# Reading a nanobody interface through its mutants

The target is carboxymuconolactone decarboxylase: MSDKSEKGLPKHYVSIRERFEEYGSAISDLGRTVRENGPIDEKNSQLIQLAASAAIRSEGAVHSHGKQALQNGASPDEVYQTLLLLTSTIGFPNVAAAISWIDDLFED

The starting nanobody binder, numbered sequentially rather than by an antibody scheme: QLQLVESGGGLVQAGGSMRLSCAASGTIEHTEMGWHRQAPGKQRELVAKIVSKFTNYDDSVKGRFTISRDNTKNTVYLQMNSLKVEDTAVYYCAAQKVSKYSETYWGQGTQVTVSS

Predicted complex (target, then binder):
């Protein structure tokens, strides 16, 4: 495990990177390169990944990127607006599912 | 209407510590809580915020200030360590409900003065 779990990465994703070391290293390098070679900050990068996760209906990725967006300064309003903006693109049912998964992050 | 009352401000020497408290009139569950400050002649600026377990800090206070919350007491705290003269300001508590029509509620503020 090369990074801290506080980024919200699922445990099986970390296990895959450890099991396949060169593959894991390449994925990490790609991610760093993409984040570092452009003007989009970490908060908005996570909001973009959140939107993509909603579009593919990945509950785990929606949880993970929502957490990371909040950890990088996003307000709850920004997280929810990111999902609402998708309605004309992916349809209400997909947006509604993603909203229900983001709601999980605020349950105490 | 959620009402917020700050306390704990006062005079402190540089290098010292102080804890601010913000008591809310109702539940702070499902609420983003924050501390802002306004120095004389400056704009109000975010210092720290917390929602659920997620905390965020202005770069100027990272490592020195800690925000925390106690949901059973509906209270948010700001622990301020290694205080500097530039931390002198009125500190305001803010609350914003987690909803698509979020209102921000503000306290009346508490003065923090850091002397050299």
């Amino acid at each position: 495990m090369s990074d801290k779990s506080e980024k919200g990465l699922p445990k099986h994703y970390v296990s895959i990177r450890e099991r396949f070391e060169e593959y894991g290293s390449a994925i990490s390098d790609l991610g760093r390169t993409v984040r570092e070679n452009g003007p989009i900050d970490e908060k908005n990068s996570q909001l973009i990944q959140l939107a993509a996760s909603a579009a593919i209906r990945s509950e785990g990725a929606v949880h993970s990127h929502g957490k990371q967006a909040l950890q990088n300064g996003a307000s709850p309003d920004e997280v929810y607006q990111t999902l609402l903006l998708l309605t004309s693109t992916i349809g209400f049912p997909n947006v509604a599912a993603a909203i229900s998964w983001i709601d999980d992050l605020f349950e105490d | 209407q959620l009402q917020l009352v700050e306390s704990g401000g006062g005079l402190v020497q540089a290098g010292g510590s102080m804890r601010l408290s913000c008591a809310a009139s109702g539940t702070i569950e499902h609420t983003e809580m924050g501390w802002h400050r306004q120095a004389p002649g400056k704009q109000r600026e975010l210092v720290a915020k917390i929602v659920s377990k997620f905390t965020n800090y202005d770069d100027s206070v990272k490592g020195r200030f800690t925000i925390s919350r106690d949901n059973t007491k509906n209270t948010v705290y700001l622990q301020m360590n290694s205080l500097k003269v530039e931390d002198t300001a009125v500190y305001y508590c803010a609350a914003q409900k987690v909803s698509k029509y979020s209102e921000t509620y503000w306290g009346q503020g508490t003065q923090v003065t850091v002397s050299s």

Nothing here is measured; all structures and effects on binding are a model's predictions.

## Mutant 1

Binder His30, in CDR1, hydrogen-bonds to the backbone of target Phe106. How does His30 to Arg change affinity?

Prediction: It probably raises it, and this mutant becomes the parent for further mutations. Arg30 only grazes target Tyr80, Asp103 and Phe106, so its contacts leave the gain unexplained.

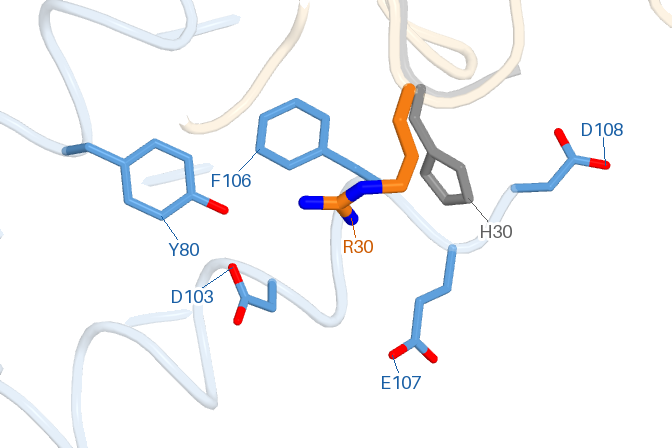
His30 to Arg, with the old side chain gray, the new one orange, and target residues including Tyr80, Asp103 and Phe106 blue. In every panel, a dashed line is a polar contact in that particular model; the description keeps to bonds found in a majority of the models.

## Mutant 2

Binder Lys100, in CDR3, brushes target Asp77. Would the Lys100 to Phe mutant bind less well than the parent?

Prediction: No, it is expected to bind about as well, and the parent stays. The ring rests on target Gln81 and Leu84, and binder Glu32 meets target Ser75, without evident benefit.

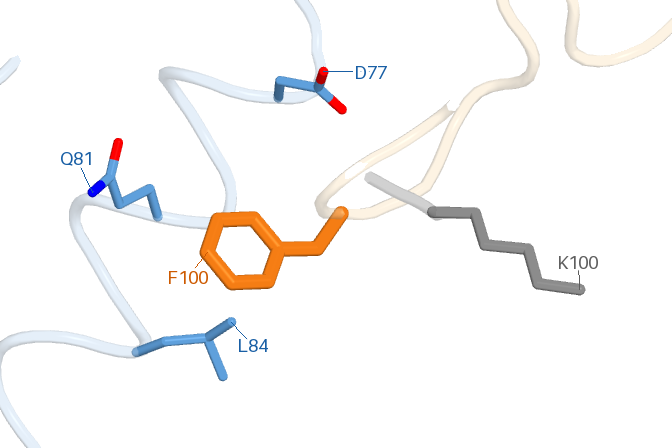
Lys100 to Phe beside target Asp77, Gln81 and Leu84.

## Mutant 3

Binder Ser52 (CDR2) hydrogen-bonds to the backbone of target Leu105, while binder Tyr101 (CDR3) lies against target Asp77 and Gln81. Does combining Ser52 to Phe with Tyr101 to Ile reduce binding?

Prediction: Yes, modelled binding falls sharply, with no reliable pose. Phenylalanine cannot make serine's side-chain bond and may crowd the site, but either mutation could be responsible.

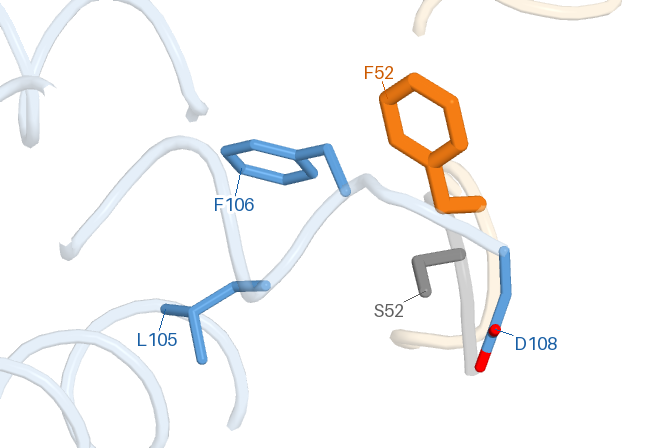
Ser52 to Phe beside target Leu105, Phe106 and Asp108.

## Mutant 4

Binder Glu32 (CDR1) rests on target Pro76, and binder Lys49 (CDR2) lies against target Gly73, hydrogen-bonding to its backbone. How do Glu32 to Val and Lys49 to His together change affinity?

Prediction: They probably lower it greatly. Val32 still meets target Pro76, but the shorter His49 hardly reaches target Gly73. The lost bond may matter, though neither mutation is isolated.

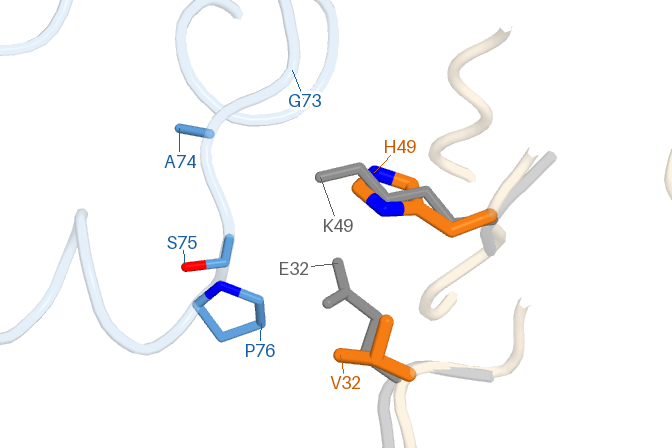
Glu32 to Val and Lys49 to His along target Gly73 through Pro76.

## Mutant 5

Binder Phe54, in CDR2, sits on a target helix at Lys67, Leu70 and Gln71. Would the Phe54 to Ile mutant bind less well than the parent?

Prediction: No, it is expected to bind better, and Ile54 is kept. It touches the same residues, while binder Val51 shifts from target Pro76 to Leu70, and binder Asn56 trades bonds to the target backbone at Leu70 and Gly73 for one at Gln71. The smaller side chain may let CDR2 settle differently.

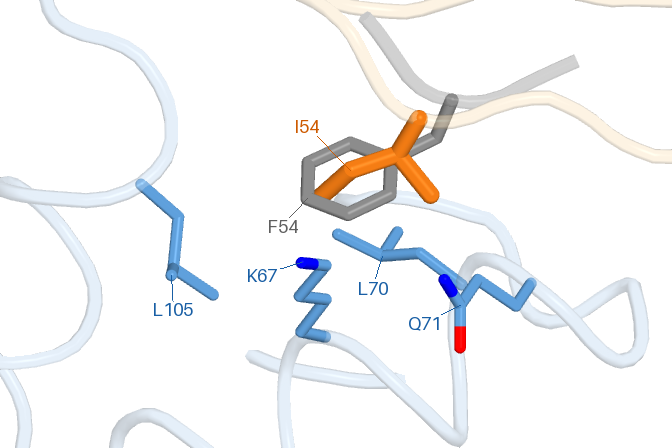
Phe54 to Ile beside target Lys67, Leu70 and Gln71.

## Mutant 6

Binder Lys49 hydrogen-bonds to the backbone of Gly73 in a target loop. Does Lys49 to Phe reduce binding?

Prediction: Yes, computed binding drops steeply. Phe49 still lies against that glycine but cannot donate a hydrogen bond, suggesting that contact alone is insufficient here.

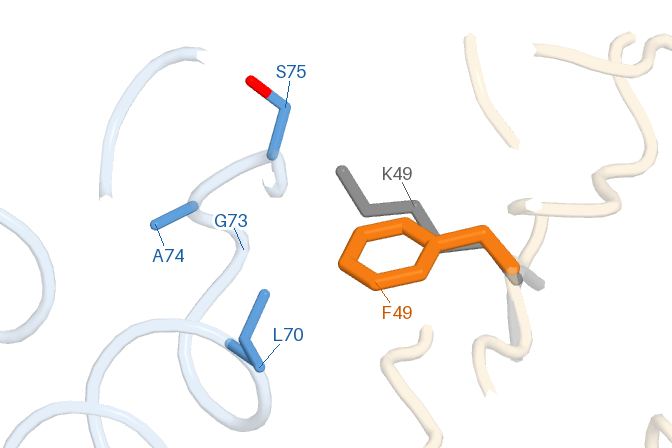
Lys49 to Phe beside target Leu70, Gly73, Ala74 and Ser75.

## Mutant 7

Binder Ile54 contacts target Lys67, Leu70 and Gln71. How does Ile54 to Tyr change affinity?

Prediction: It probably lowers it. Tyr54 keeps those partners, but binder Val51 and Asn56 revert to the contacts they have alongside Phe54. In this parent, a ring seems to undo the favorable CDR2 arrangement.

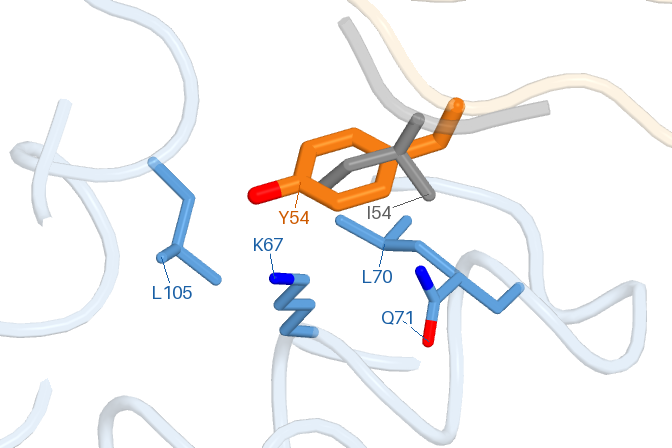
Ile54 to Tyr beside target Lys67, Leu70 and Gln71.

## Mutant 8

Binder Glu32 now skims target Ala74, Ser75 and Pro76, while binder Val98 (CDR3) nestles against target Pro76 and Phe106. Would a mutant with Glu32 to Tyr and Val98 to Tyr bind less well?

Prediction: Yes, it is expected to bind far less well, and its placement is uncertain. Two large rings may overcrowd the area around target Pro76, but their effects cannot be separated.

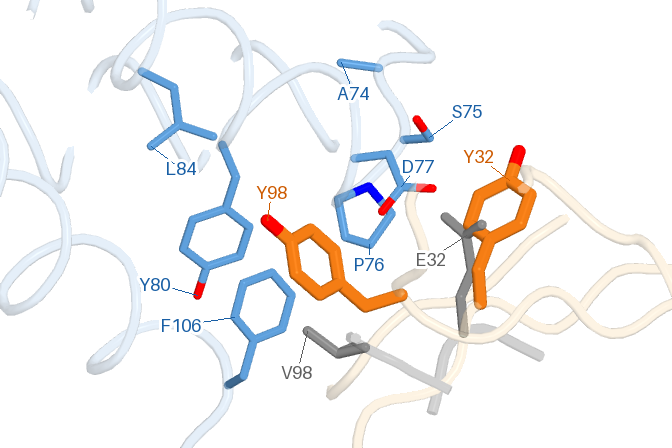
Glu32 to Tyr and Val98 to Tyr around target Ser75, Pro76 and Phe106.

## Mutant 9

Binder Glu32 makes only light contact with target Ala74 through Pro76. Does Glu32 to Lys reduce binding?

Prediction: Yes, modelled binding is much weaker, with no dependable pose. Such light contacts do not explain this; perhaps the reversed charge repels binder Lys49, which meets the same target loop.

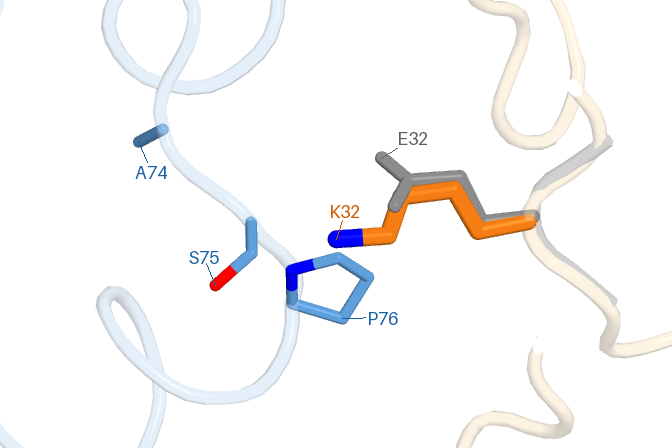
Glu32 to Lys, overlaid on the parent's pose, beside target Ala74, Ser75 and Pro76.

## Mutant 10

Binder Glu29 (CDR1) sits near the similarly negative target Asp108, and binder Val51 (CDR2) contacts target Leu70 and Phe106. How do Glu29 to Arg and Val51 to Met together change affinity?

Prediction: They probably lower it greatly. Arg29 bonds to the backbone of target Asp108, and binder Ser52 also gains a bond to that residue, while Met51 exchanges target Leu70 for Pro76. Methionine may fit poorly, but neither mutation is tested alone.

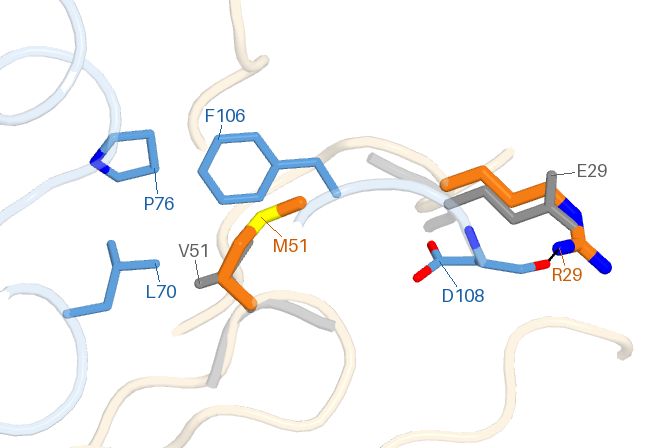
Glu29 to Arg and Val51 to Met with target Leu70, Pro76, Phe106 and Asp108.

## Mutant 11

Binder Glu29 remains near target Asp108, and binder Gln96 (CDR3) grazes target Asp77. Would a mutant with Glu29 to Tyr and Gln96 to Lys bind less well?

Prediction: No, computed binding is similar, and the parent stays. Tyr29 hydrogen-bonds to target Glu107, and binder Ser52 to target Asp108. Salt bridges join binder Lys96 and Arg30 to target Asp77 and Asp103, respectively. The cost of stripping water from these polar groups may offset the new bonds.

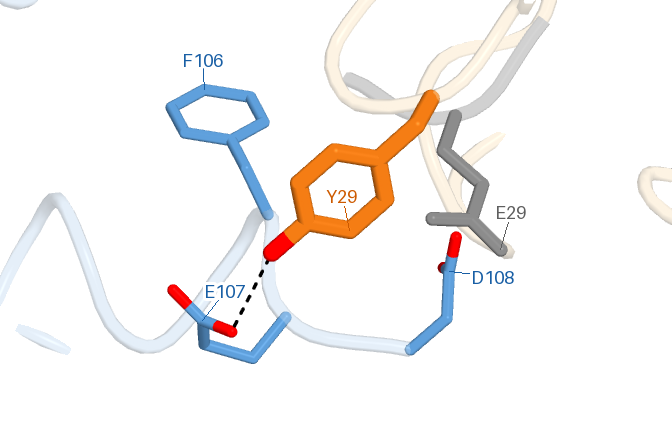
Glu29 to Tyr beside target Phe106, Glu107 and Asp108.

## Mutant 12

Binder Val98 lies against target Pro76 and Phe106. Does Val98 to Glu reduce binding?

Prediction: Yes, modelled binding falls heavily, and no convincing complex forms. Burying a charge against these nonpolar side chains is probably costly.

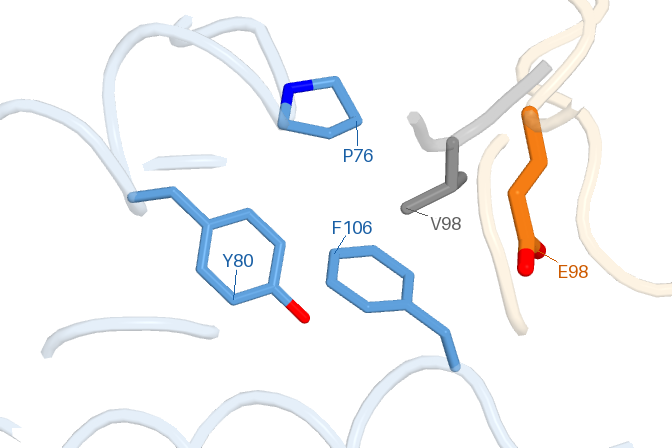
Val98 to Glu, overlaid on the parent's pose, beside target Pro76, Tyr80 and Phe106.

## Mutant 13

In this parent, binder Arg30 hydrogen-bonds through its backbone to target Asp108. How does Arg30 to Pro change affinity?

Prediction: It probably lowers it greatly, leaving the pose unresolved. Proline lacks a backbone amide hydrogen and restricts the chain, so it may break that bond or distort CDR1.

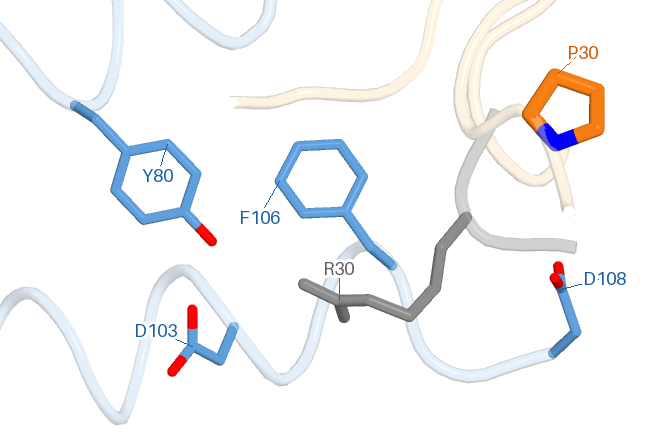
Arg30 to Pro, overlaid on the parent's pose, beside target Asp103, Phe106 and Asp108.

## Mutant 14

Binder Asn56 (CDR2) bonds to the target backbone at Gln71 and touches target Gly73; binder Tyr101 now has no steady partner. Would a mutant with Asn56 to Tyr and Tyr101 to Gly bind less well?

Prediction: No, it is expected to bind better, and both mutations are kept. Tyr56 spreads over target Gln71, Asn72 and Gly73, while Gly101 brushes target Asp77. Broader packing, a more flexible CDR3 or both could account for the gain.

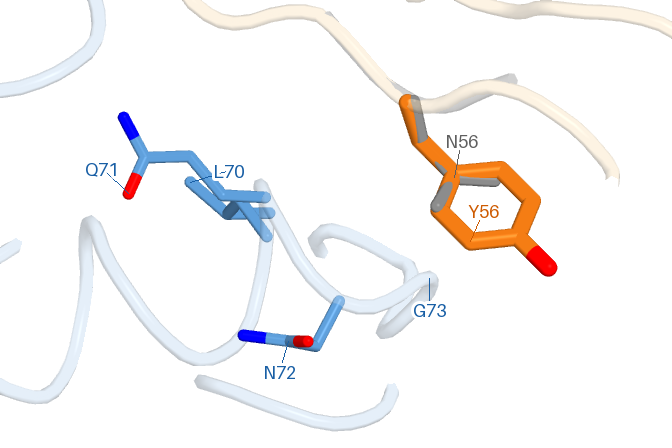
Asn56 to Tyr along target Leu70 through Gly73.

## Mutant 15

Binder Glu29 still faces the like charge of target Asp108. Does Glu29 to Pro reduce binding?

Prediction: Yes, computed binding weakens. Pro29 scarcely touches that aspartate, and constraining CDR1 may cost more than removing the repulsion saves.

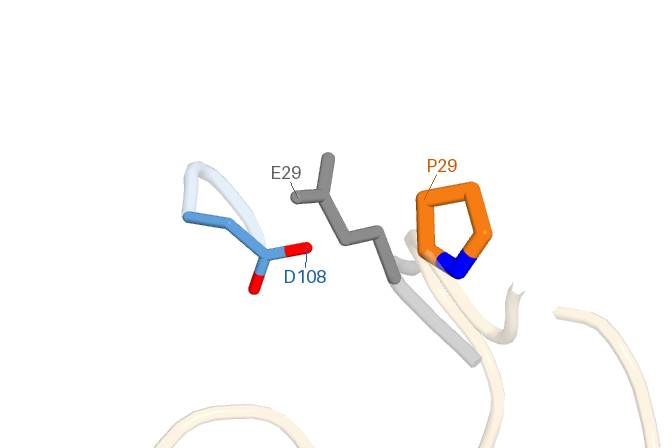
Glu29 to Pro beside target Asp108.

## Mutant 16

Binder Lys100 now rests on target Leu84. How does Lys100 to Phe change affinity in this parent?

Prediction: It probably raises it, and Phe100 is kept. The ring lies along a target helix at Asp77, Tyr80, Gln81 and Leu84, and the backbone of binder Gly101 bonds to target Asp77. The same mutation is neutral in mutant 2, so the neighboring glycine may help seat the ring, although binder positions 54 and 56 also differ.

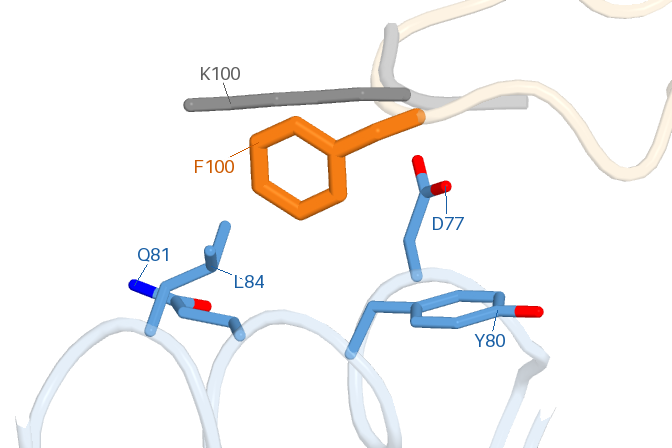
Lys100 to Phe beside target Asp77, Tyr80, Gln81 and Leu84.

## Mutant 17

Binder Ile54 still contacts target Lys67, Leu70 and Gln71. Would the Ile54 to Tyr mutant bind less well than this parent?

Prediction: No, it is expected to bind about as well, and Ile54 stays. Tyr54 adds target Leu105, binder Val51 regains target Pro76, and binder Glu29 approaches the charge of target Asp108. With binder Asn56 replaced, the penalty in mutant 7 may no longer apply.

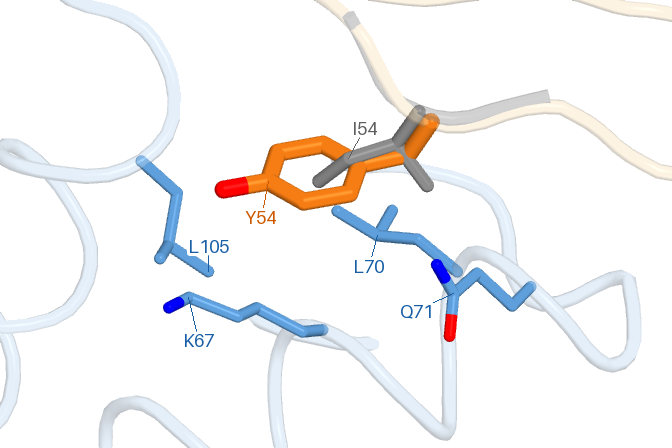
Ile54 to Tyr beside target Lys67, Leu70, Gln71 and Leu105.

## Mutant 18

Binder Glu29 lies against target Asp108. Does Glu29 to Ser reduce binding?

Prediction: No, modelled binding holds, and the parent stays. Ser29 hydrogen-bonds to that aspartate, perhaps merely replacing a bond to water.

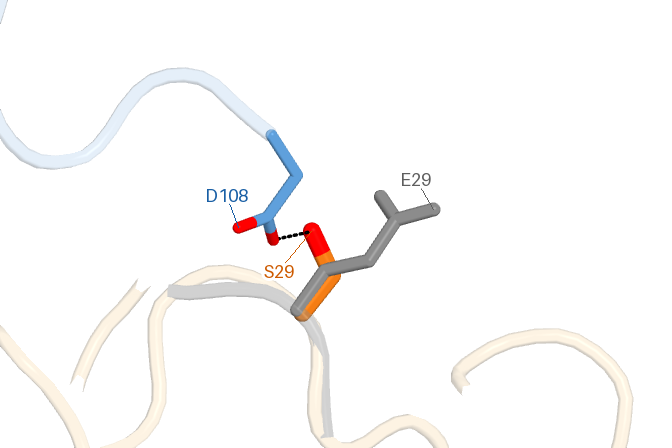
Glu29 to Ser beside target Asp108.

## What the predictions favor

The best design is mutant 16: QLQLVESGGGLVQAGGSMRLSCAASGTIERTEMGWHRQAPGKQRELVAKIVSKITYYDDSVKGRFTISRDNTKNTVYLQMNSLKVEDTAVYYCAAQKVSFGSETYWGQGTQVTVSS

It carries His30 to Arg, Phe54 to Ile, Asn56 to Tyr, Lys100 to Phe and Tyr101 to Gly, and is predicted to bind far better than the start.

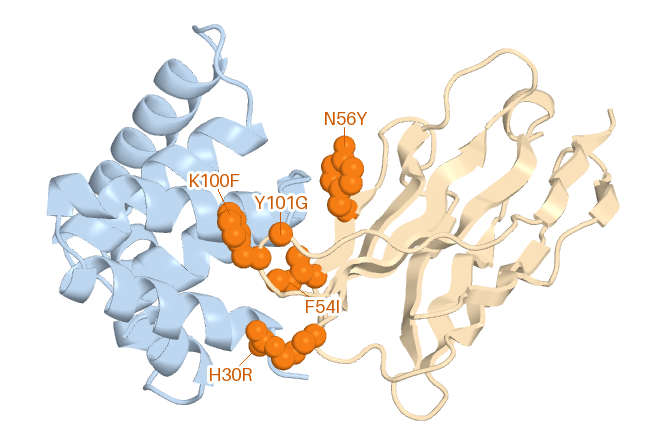
The final complex, with the target pale blue, the binder pale orange and side chains that differ from the start as orange spheres.

The predictions favor compact nonpolar side chains at binder positions 51 and 98, around target Leu70, Pro76 and Phe106. Isoleucine suits binder position 54, where tolerance of tyrosine depends on the parent. Aromatic rings suit binder position 56, over target Asn72 and Gly73, and position 100, along target Asp77 to Leu84, though both gains appear only alongside binder Gly101.

Hydrogen bonds involving backbone complete the modelled interface: binder Lys49 to target Gly73, binder Ser52 to target Leu105 and Glu107, binder Arg30 to target Asp108, and binder Gly101 to target Asp77. On the binder, the predictions favor keeping Glu32 and avoiding proline at 29 or 30, phenylalanine at 49 and negative charge at 98. Extra bulk at 51, 52 or 98 is suspect, though tested only in pairs, and added polar contacts from 29 and 96 bring no evident gain.